# Designing a minibinder against ribosomal protein uL22

The target is large ribosomal subunit protein uL22 from the PVC group.

Target sequence: MEVIALTRNARMSAAKGRPIARACQGLKAADALKVVEFSPKKAAEIIRKTLLSAIANAKNNNGVADAANLTVKLCVFDESVRMRRYWPTARGSAHPIARRLCHCKIVLTDAKKESK

Starting binder: PDLYEMYEEAEKIREELRERLKKFGGKKMLELLRKLVNSEDEEIEELQEIVKEKLSKEEQEKFADFIKENWDLLQDADDDGVADEVFDELINQ

Backbone model:
Amino acid sequence: MEVIALTRNARMSAAKGRPIARACQGLKAADALKVVEFSPKKAAEIIRKTLLSAIANAKNNNGVADAANLTVKLCVFDESVRMRRYWPTARGSAHPIARRLCHCKIVLTDAKKESK
Amino acid sequence: PDLYEMYEEAEKIREELRERLKKFGGKKMLELLRKLVNSEDEEIEELQEIVKEKLSKEEQEKFADFIKENWDLLQDADDDGVADEVFDELINQ
């Protein structure tokens, strides 16, 4: 059984999120929540939000009573489309204030057995 | 890179941002810049009007120059979760 949650177009570069996402992979959902709980990084907040969403999906849509005990099969950040904005400068020029966006995808699973 | 290297890099970004913001301006300038860093994209036009209304022409030029020179640093600091702490420190001193 697999349960998926996705946070789209978060205002953060995907590269900044990947180390924290890697630390969460393979952990139980409860343990992954502890990894991100004390980090000041935006990536930790985004993972926490996405992970809580996945836990809720497991409870509500799949009837899993102990969803926090599921394993994080996948926790990844992917690049999204950049938002391009400009701030005016003197003499009619403008400076780009582009924002990098990312997607966070989390997959929870009850599978811990060796593959066939 | 491991999590400890990430935190070490974040502290370097915090220090650099602190040094540059000390030279940037007083409380009014810092509050507006913080608002820009934290803004949603649909808020940018409104914020531009607020800057025009509340800042002198000299202050507006300084604001724009700071953005031109430091936008990447502001984004890195925001991504690392240290930007708001530096703004709070300097605004409330």

All structures and binding effects here are computational predictions, with no experimental measurements behind them.

## The target's strands and neighboring loops

The first candidate is V51I/W71A. The binder's Val51 rests on the target's Trp87, while its Trp71 lies against Ile97 and hydrogen-bonds to the Ala98 backbone. Introduce this pair and what you get is a steep decline in predicted binding. No reliable bound arrangement emerges. Alanine cannot replace an indole's broad surface or its hydrogen bond, which is the likelier problem, though Ile51 could contribute.

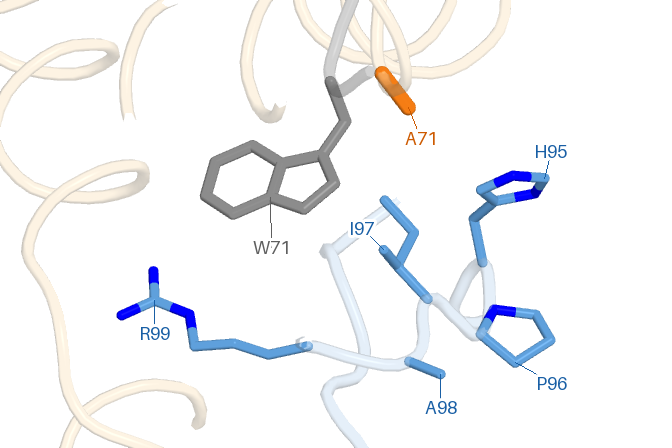
W71A near the target's Ile97 and Ala98, with the old side chain gray, the new one orange and target residues blue. The close-ups each come from a single predicted structure, whose polar contacts are dashed; the text goes by what most predictions agree on, which may be fewer bonds.

Next is I44L/D76Q, where Ile44 contacts the target's Arg85 and Ile97, and Asp76 grazes its Lys16. This variant is predicted to bind on par with the current lead, still the starting design. Leu44 trades Arg85 for Trp87 and Gln76 settles against Lys16, but the binder's Asp41 loses its salt bridge to Arg99. Gains and losses may cancel, and neither replacement is kept.

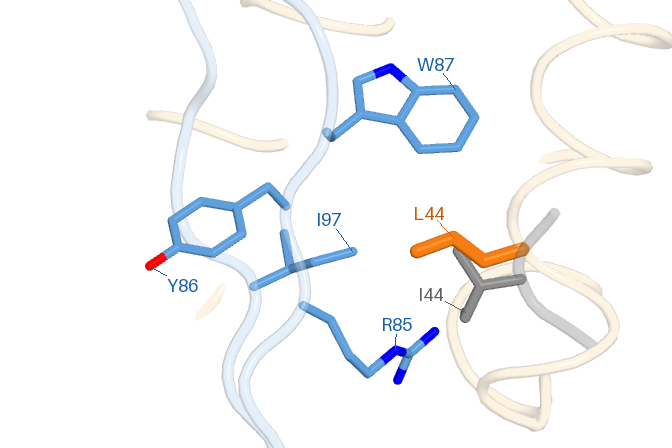
I44L among the target's Arg85, Trp87 and Ile97.

Y7I/D79Y replaces Tyr7, which has no steady partner, and Asp79, which touches the target's Met12 and Lys16. The model says the interface stays about as strong. Ile7 also finds no partner, while Tyr79 extends to the target's Arg11, Ser13, Lys42 and Arg100. Losing a negative charge on this basic surface may offset the wider reach, and the lead stands.

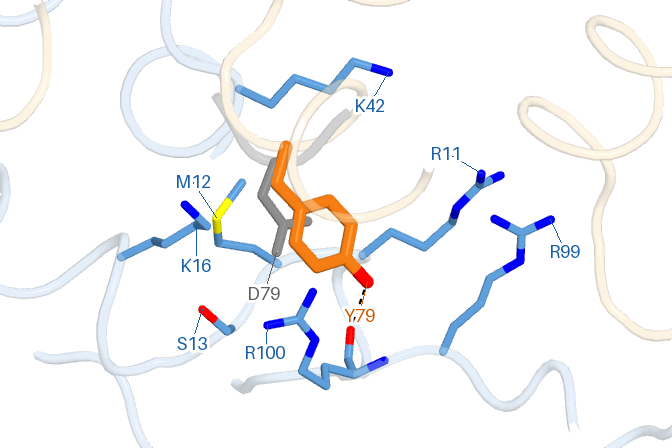
D79Y beside the target's Arg11, Met12, Lys16 and Arg100.

In I13W/D41M, Ile13 only brushes the target's Lys16, whereas Asp41 touches Met83, bonds to Arg85 through its backbone and pairs with Arg99. Assuming the binder acquires both replacements, the modelled complex is less stable. Trp13 makes no lasting contact, and Met41 lies against the same partners without those polar bonds. A greasy side chain probably suits these arginines poorly, although the bulky tryptophan may share the blame.

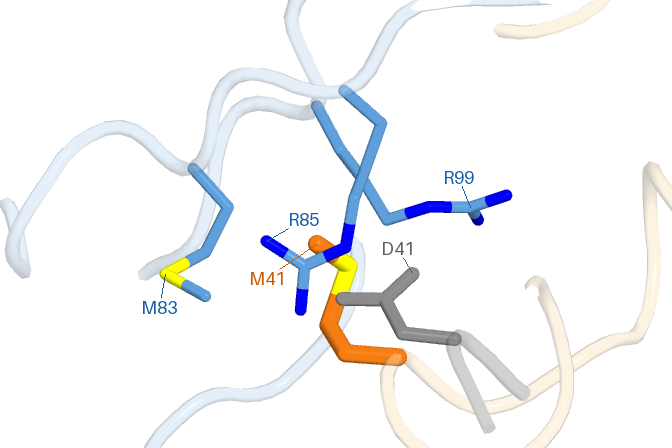
D41M with the target's Met83, Arg85 and Arg99.

N38R/Q48E changes Asn38, whose backbone bonds to the target's Arg11, and Gln48, which sits on Trp87 and Pro88 and bonds to the Tyr86 backbone. When you put these into the binder, predicted affinity holds. Arg38 retains the backbone bond, which needs no particular side chain. Glu48 keeps the packing without the hydrogen bond, suggesting that bond is dispensable here. The lead is unchanged.

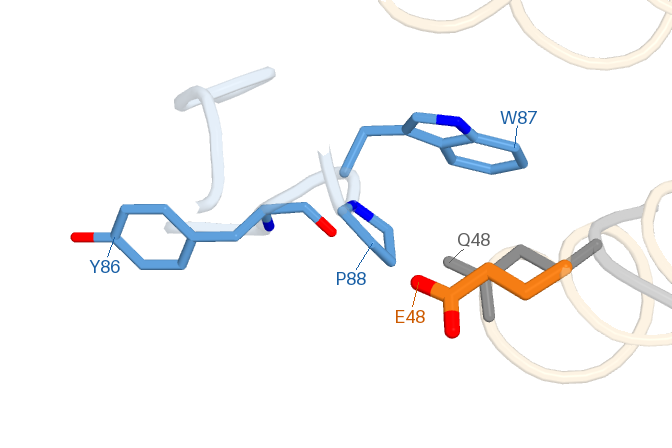
Q48E against the target's Tyr86, Trp87 and Pro88.

## The basic patch and the adjoining helix

D41N/Q75E removes the charge of Asp41, partner to the target's Arg99, and adds one at Gln75, which scarcely reaches Ala98 and Arg99. Introduce them and you get an improvement in predicted binding, making this the current lead. Asn41 keeps only the Met83 contact, but Glu75 forms salt bridges with Arg99 and Arg100 and bonds to the Arg100 backbone. The acid looks well placed, though its effect is not isolated.

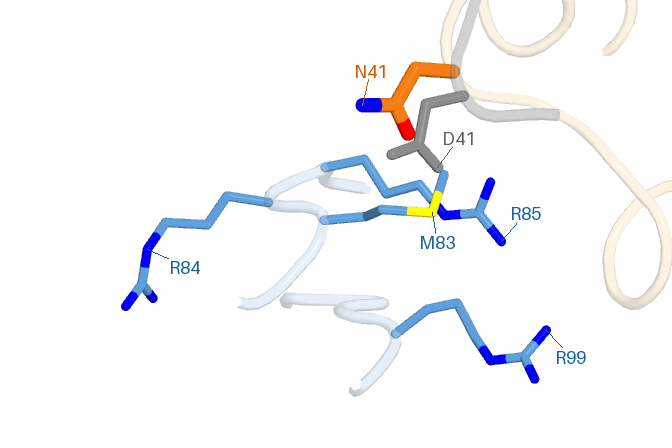
D41N near the target's Met83, Arg85 and Arg99.

M6D/D78Y alters Met6, lying on the target's Pro19, Ile20 and Lys41, and Asp78, paired with its Lys42 and Arg99. The variant is predicted to bind more strongly than the current lead, and it takes over. Asp6 keeps Pro19 and makes a salt bridge to Lys41, while Tyr78 lies against Arg11 and Lys42. Rings can pack well along long basic side chains, so both replacements could help.

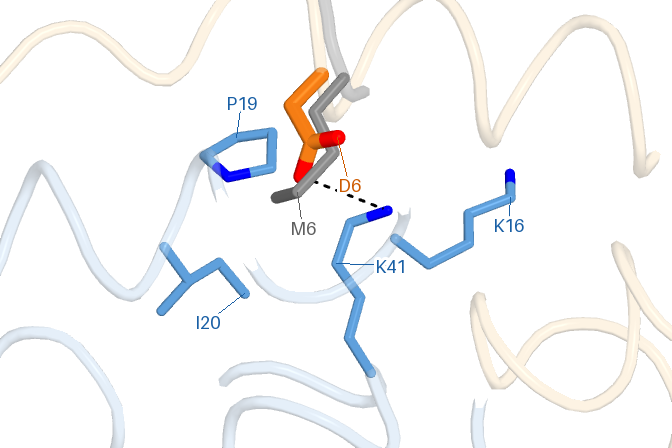
M6D beside the target's Pro19, Ile20 and Lys41.

L3F/E75N involves Leu3, which covers the target's Pro19, Ile20 and Ala23, and Glu75, now paired with Arg100. The model says this greatly weakens the interface. Phe3 has no stable contact, and Asn75 swaps the salt bridge for hydrogen bonds to the target's Arg11 and Ala98 backbone. Poor fit of the ring, loss of charge, or both could be responsible.

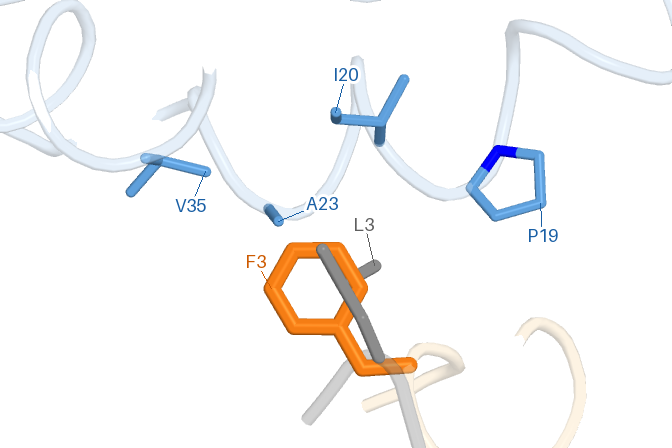
L3F by the target's Pro19, Ile20 and Ala23.

E75W/D79G again replaces the partner of the target's Arg100, along with Asp79, which touches Met12 and Lys16 and bonds to the Ser13 and Lys42 backbones. Assuming the binder acquires these, the complex is expected to be less stable. Trp75 spreads over Arg11, Met12, Arg99 and Arg100, while Gly79 keeps only the Lys42 bond. Extra packing apparently cannot repay the lost acids, and glycine may also loosen the helix.

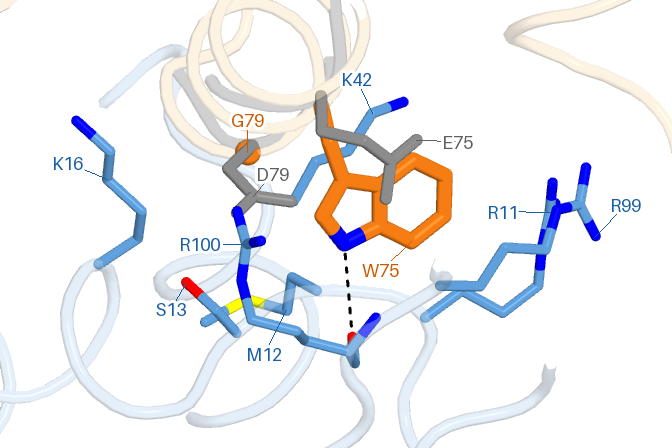
D79G and E75W around the target's Arg11, Met12, Lys16 and Arg100.

N41D/Y78D restores the starting residues in place of Asn41, now on the target's Arg85, and Tyr78, on its Arg11 and Lys42. When you put them back, predicted affinity falls. Asp41 touches Met83 and Arg85, and Asp78 regains its salt bridges, but backbone bonds from the binder's Leu36 and Val37 disappear. The ring may help seat that stretch, so more negative charge is not automatically better.

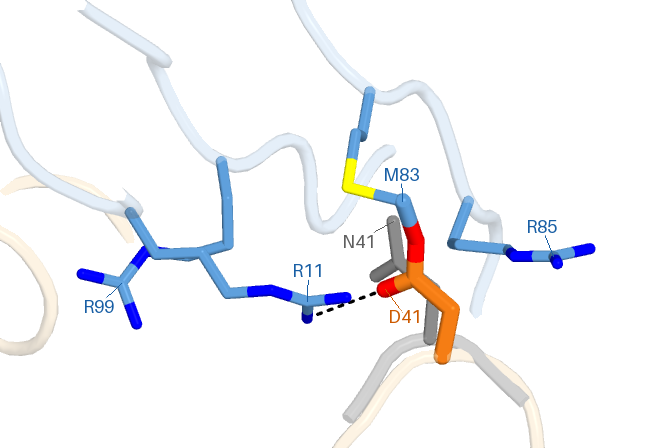
N41D with the target's Met83, Arg85 and Arg99.

W71V/E75D shortens Trp71, which contacts the target's Ile97, Ala98 and Arg99, and Glu75, which pairs with Arg100. Introduce both and predicted binding drops sharply. The model cannot place the binder with confidence. This echoes the earlier loss of Trp71, although aspartate's shorter reach could matter too.

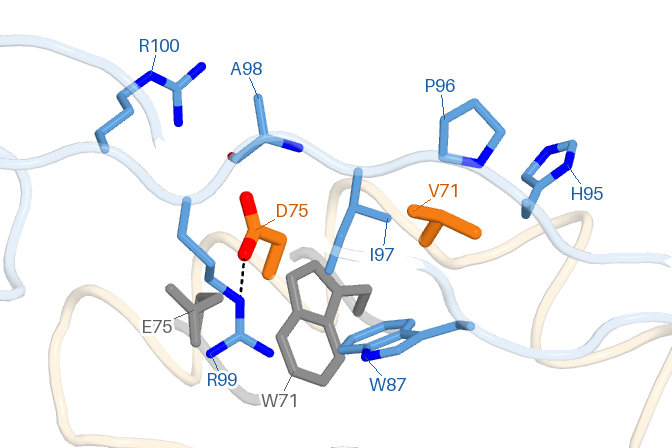
W71V and E75D near the target's Ile97, Ala98, Arg99 and Arg100.

E75Y/D80Q replaces Glu75, salt-bridged to the target's Arg100, and Asp80, salt-bridged to its Lys16 and Lys41. The variant is expected to bind far more weakly than the current lead. Again there is no convincing complex to inspect, plausibly because both replacements remove charges that complement the target.

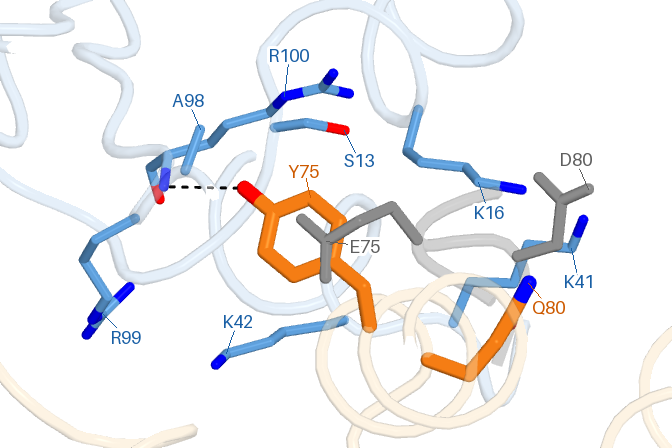
E75Y and D80Q near the target's Lys16, Lys41 and Arg100.

## Around the target's Trp87 and Arg99

I67W/Y78F enlarges Ile67, which leans on the target's Trp87, and removes the hydroxyl from Tyr78, beside Arg11 and Lys42. The model says the interface weakens severely. Trp67 shifts to His95 and Ile97, Phe78 hardly reaches Lys42, and the binder's Leu36, Val37 and Ser39 lose backbone bonds to the target. The larger ring may disturb the fit, but the missing hydroxyl cannot be excluded.

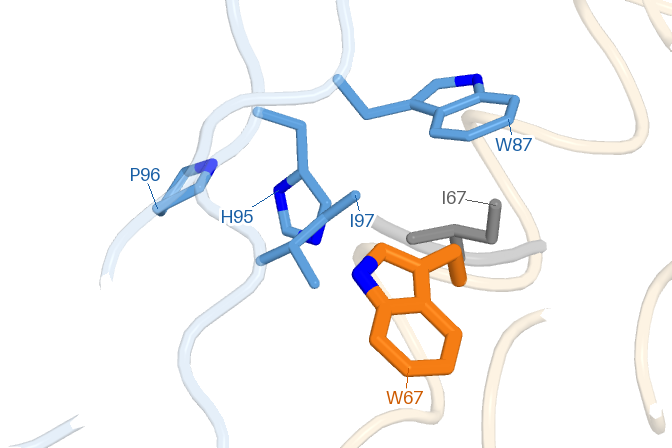
I67W among the target's Trp87, His95 and Ile97.

N41D/I44Q changes Asn41, on the target's Arg85, and Ile44, on Arg85, Trp87 and Ile97. Assuming the binder acquires both, the computed complex is more stable, and it becomes the current lead. Asp41 recovers its Arg99 salt bridge. Gln44 preserves the packing and adds hydrogen bonds to Arg99 and the Tyr86 backbone, so an amide seems to suit this partly polar site. The result also hints that Y78D was the costly half of N41D/Y78D.

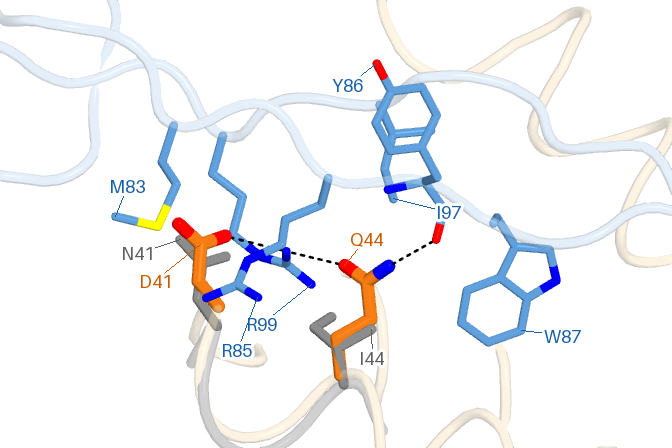
I44Q and N41D with the target's Arg85, Tyr86, Trp87, Ile97 and Arg99.

## The binder's loops and interface edges

In S39V/E40P, Ser39 bonds to the target's Arg11 and Arg99 through its backbone and to Arg99 through its hydroxyl, while Glu40 only skims Arg99. When you put these in, predicted affinity holds, and the lead stays. Val39 retains the backbone bonds and Pro40 remains peripheral, suggesting that the main chain does most of this loop's work.

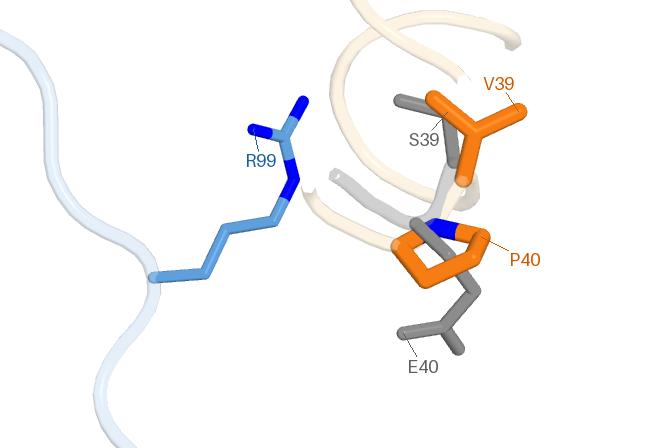
S39V and E40P beside the target's Arg99.

P1Q/V37K replaces Pro1, resting on the target's Arg22 and Ala23, and Val37, whose backbone bonds to Arg11. Introduce the pair and you get a decline in predicted binding. Gln1 has no steady contact, and Lys37 loses the Arg11 bond and just grazes Arg99. A positive charge among arginines is a plausible liability, as is the lost proline packing.

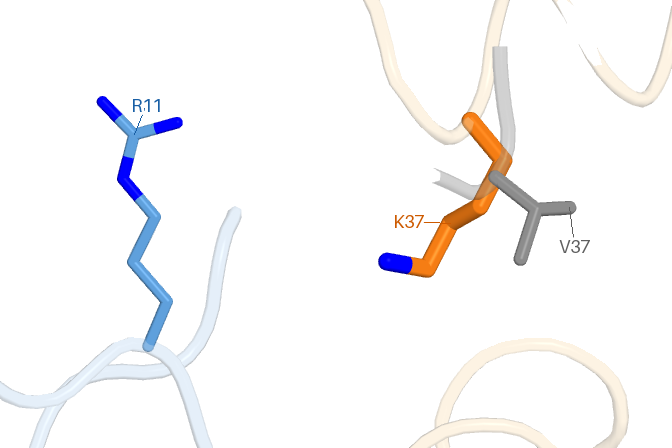
V37K near the target's Arg11.

A64E/D76S changes Ala64, at the fringe of the target's Trp87, Pro88 and Thr89, and Asp76, which touches Lys16 and pairs with Arg100. This variant is predicted to bind more weakly than the current lead. Glu64 reaches Thr89 and Ser76 hydrogen-bonds to Lys16, but the salt bridge goes, as does the bond from the binder's Gln44 to Arg99. The new contacts probably cannot cover those losses.

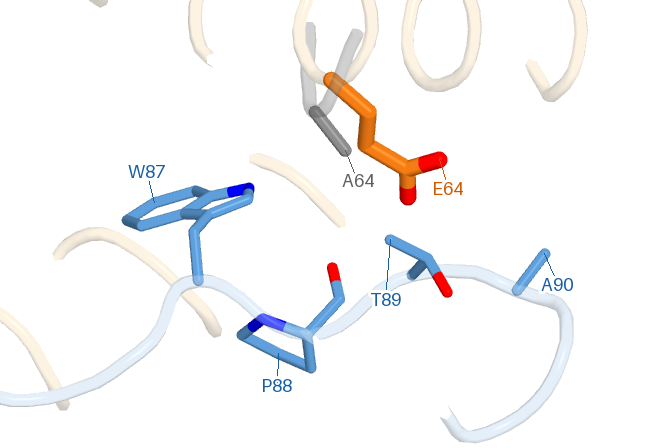
A64E by the target's Trp87, Pro88 and Thr89.

## What this target wants

The best design carries M6D/I44Q/Q75E/D78Y, with position 41 back to aspartate. It is predicted to bind far better than the start, with a confidently modelled interface.

Final binder: PDLYEDYEEAEKIREELRERLKKFGGKKMLELLRKLVNSEDEEQEELQEIVKEKLSKEEQEKFADFIKENWDLLEDAYDDGVADEVFDELINQ

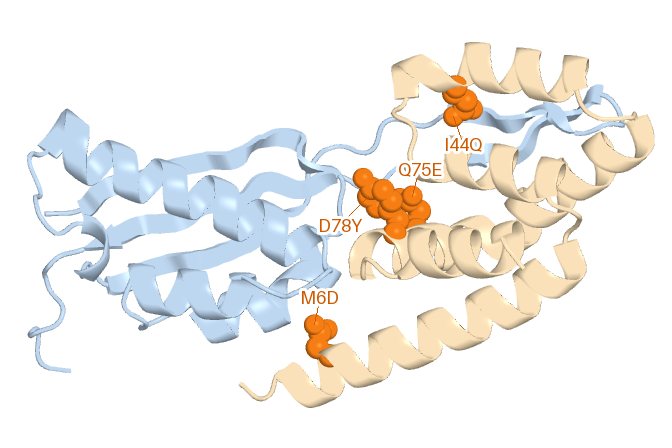
The final complex, with the target pale blue, the binder pale orange and side chains that differ from the start as orange spheres.

Since replacements came in pairs, single-position preferences remain inferences. The predictions favor a hydrophobic center, with the binder's Leu36, Val51, Phe63 and Ile67 around the target's Trp87, and the large Trp71 on Ile97. At the edge of that center, Gln44 supplies both packing and hydrogen bonds. Leu3 provides an aliphatic contact with the target's Pro19 helix.

They also favor acids within reach of specific target charges: Asp6 and Asp80 at Lys41, Asp80 also at Lys16, Asp41 at Arg99, and Glu75, Asp76 and Asp79 at Arg100. Position 78 appears to prefer tyrosine, and the binder's stretch from Leu36 to Ser39 should keep its backbone bonds to the target's Arg11 and Arg99.

The predictions argue against shrinking Trp71, replacing Glu75, enlarging Leu3 or Ile67, and putting lysine at position 37. Bulky residues that add contact at the cost of a well-placed charge bring no predicted gain.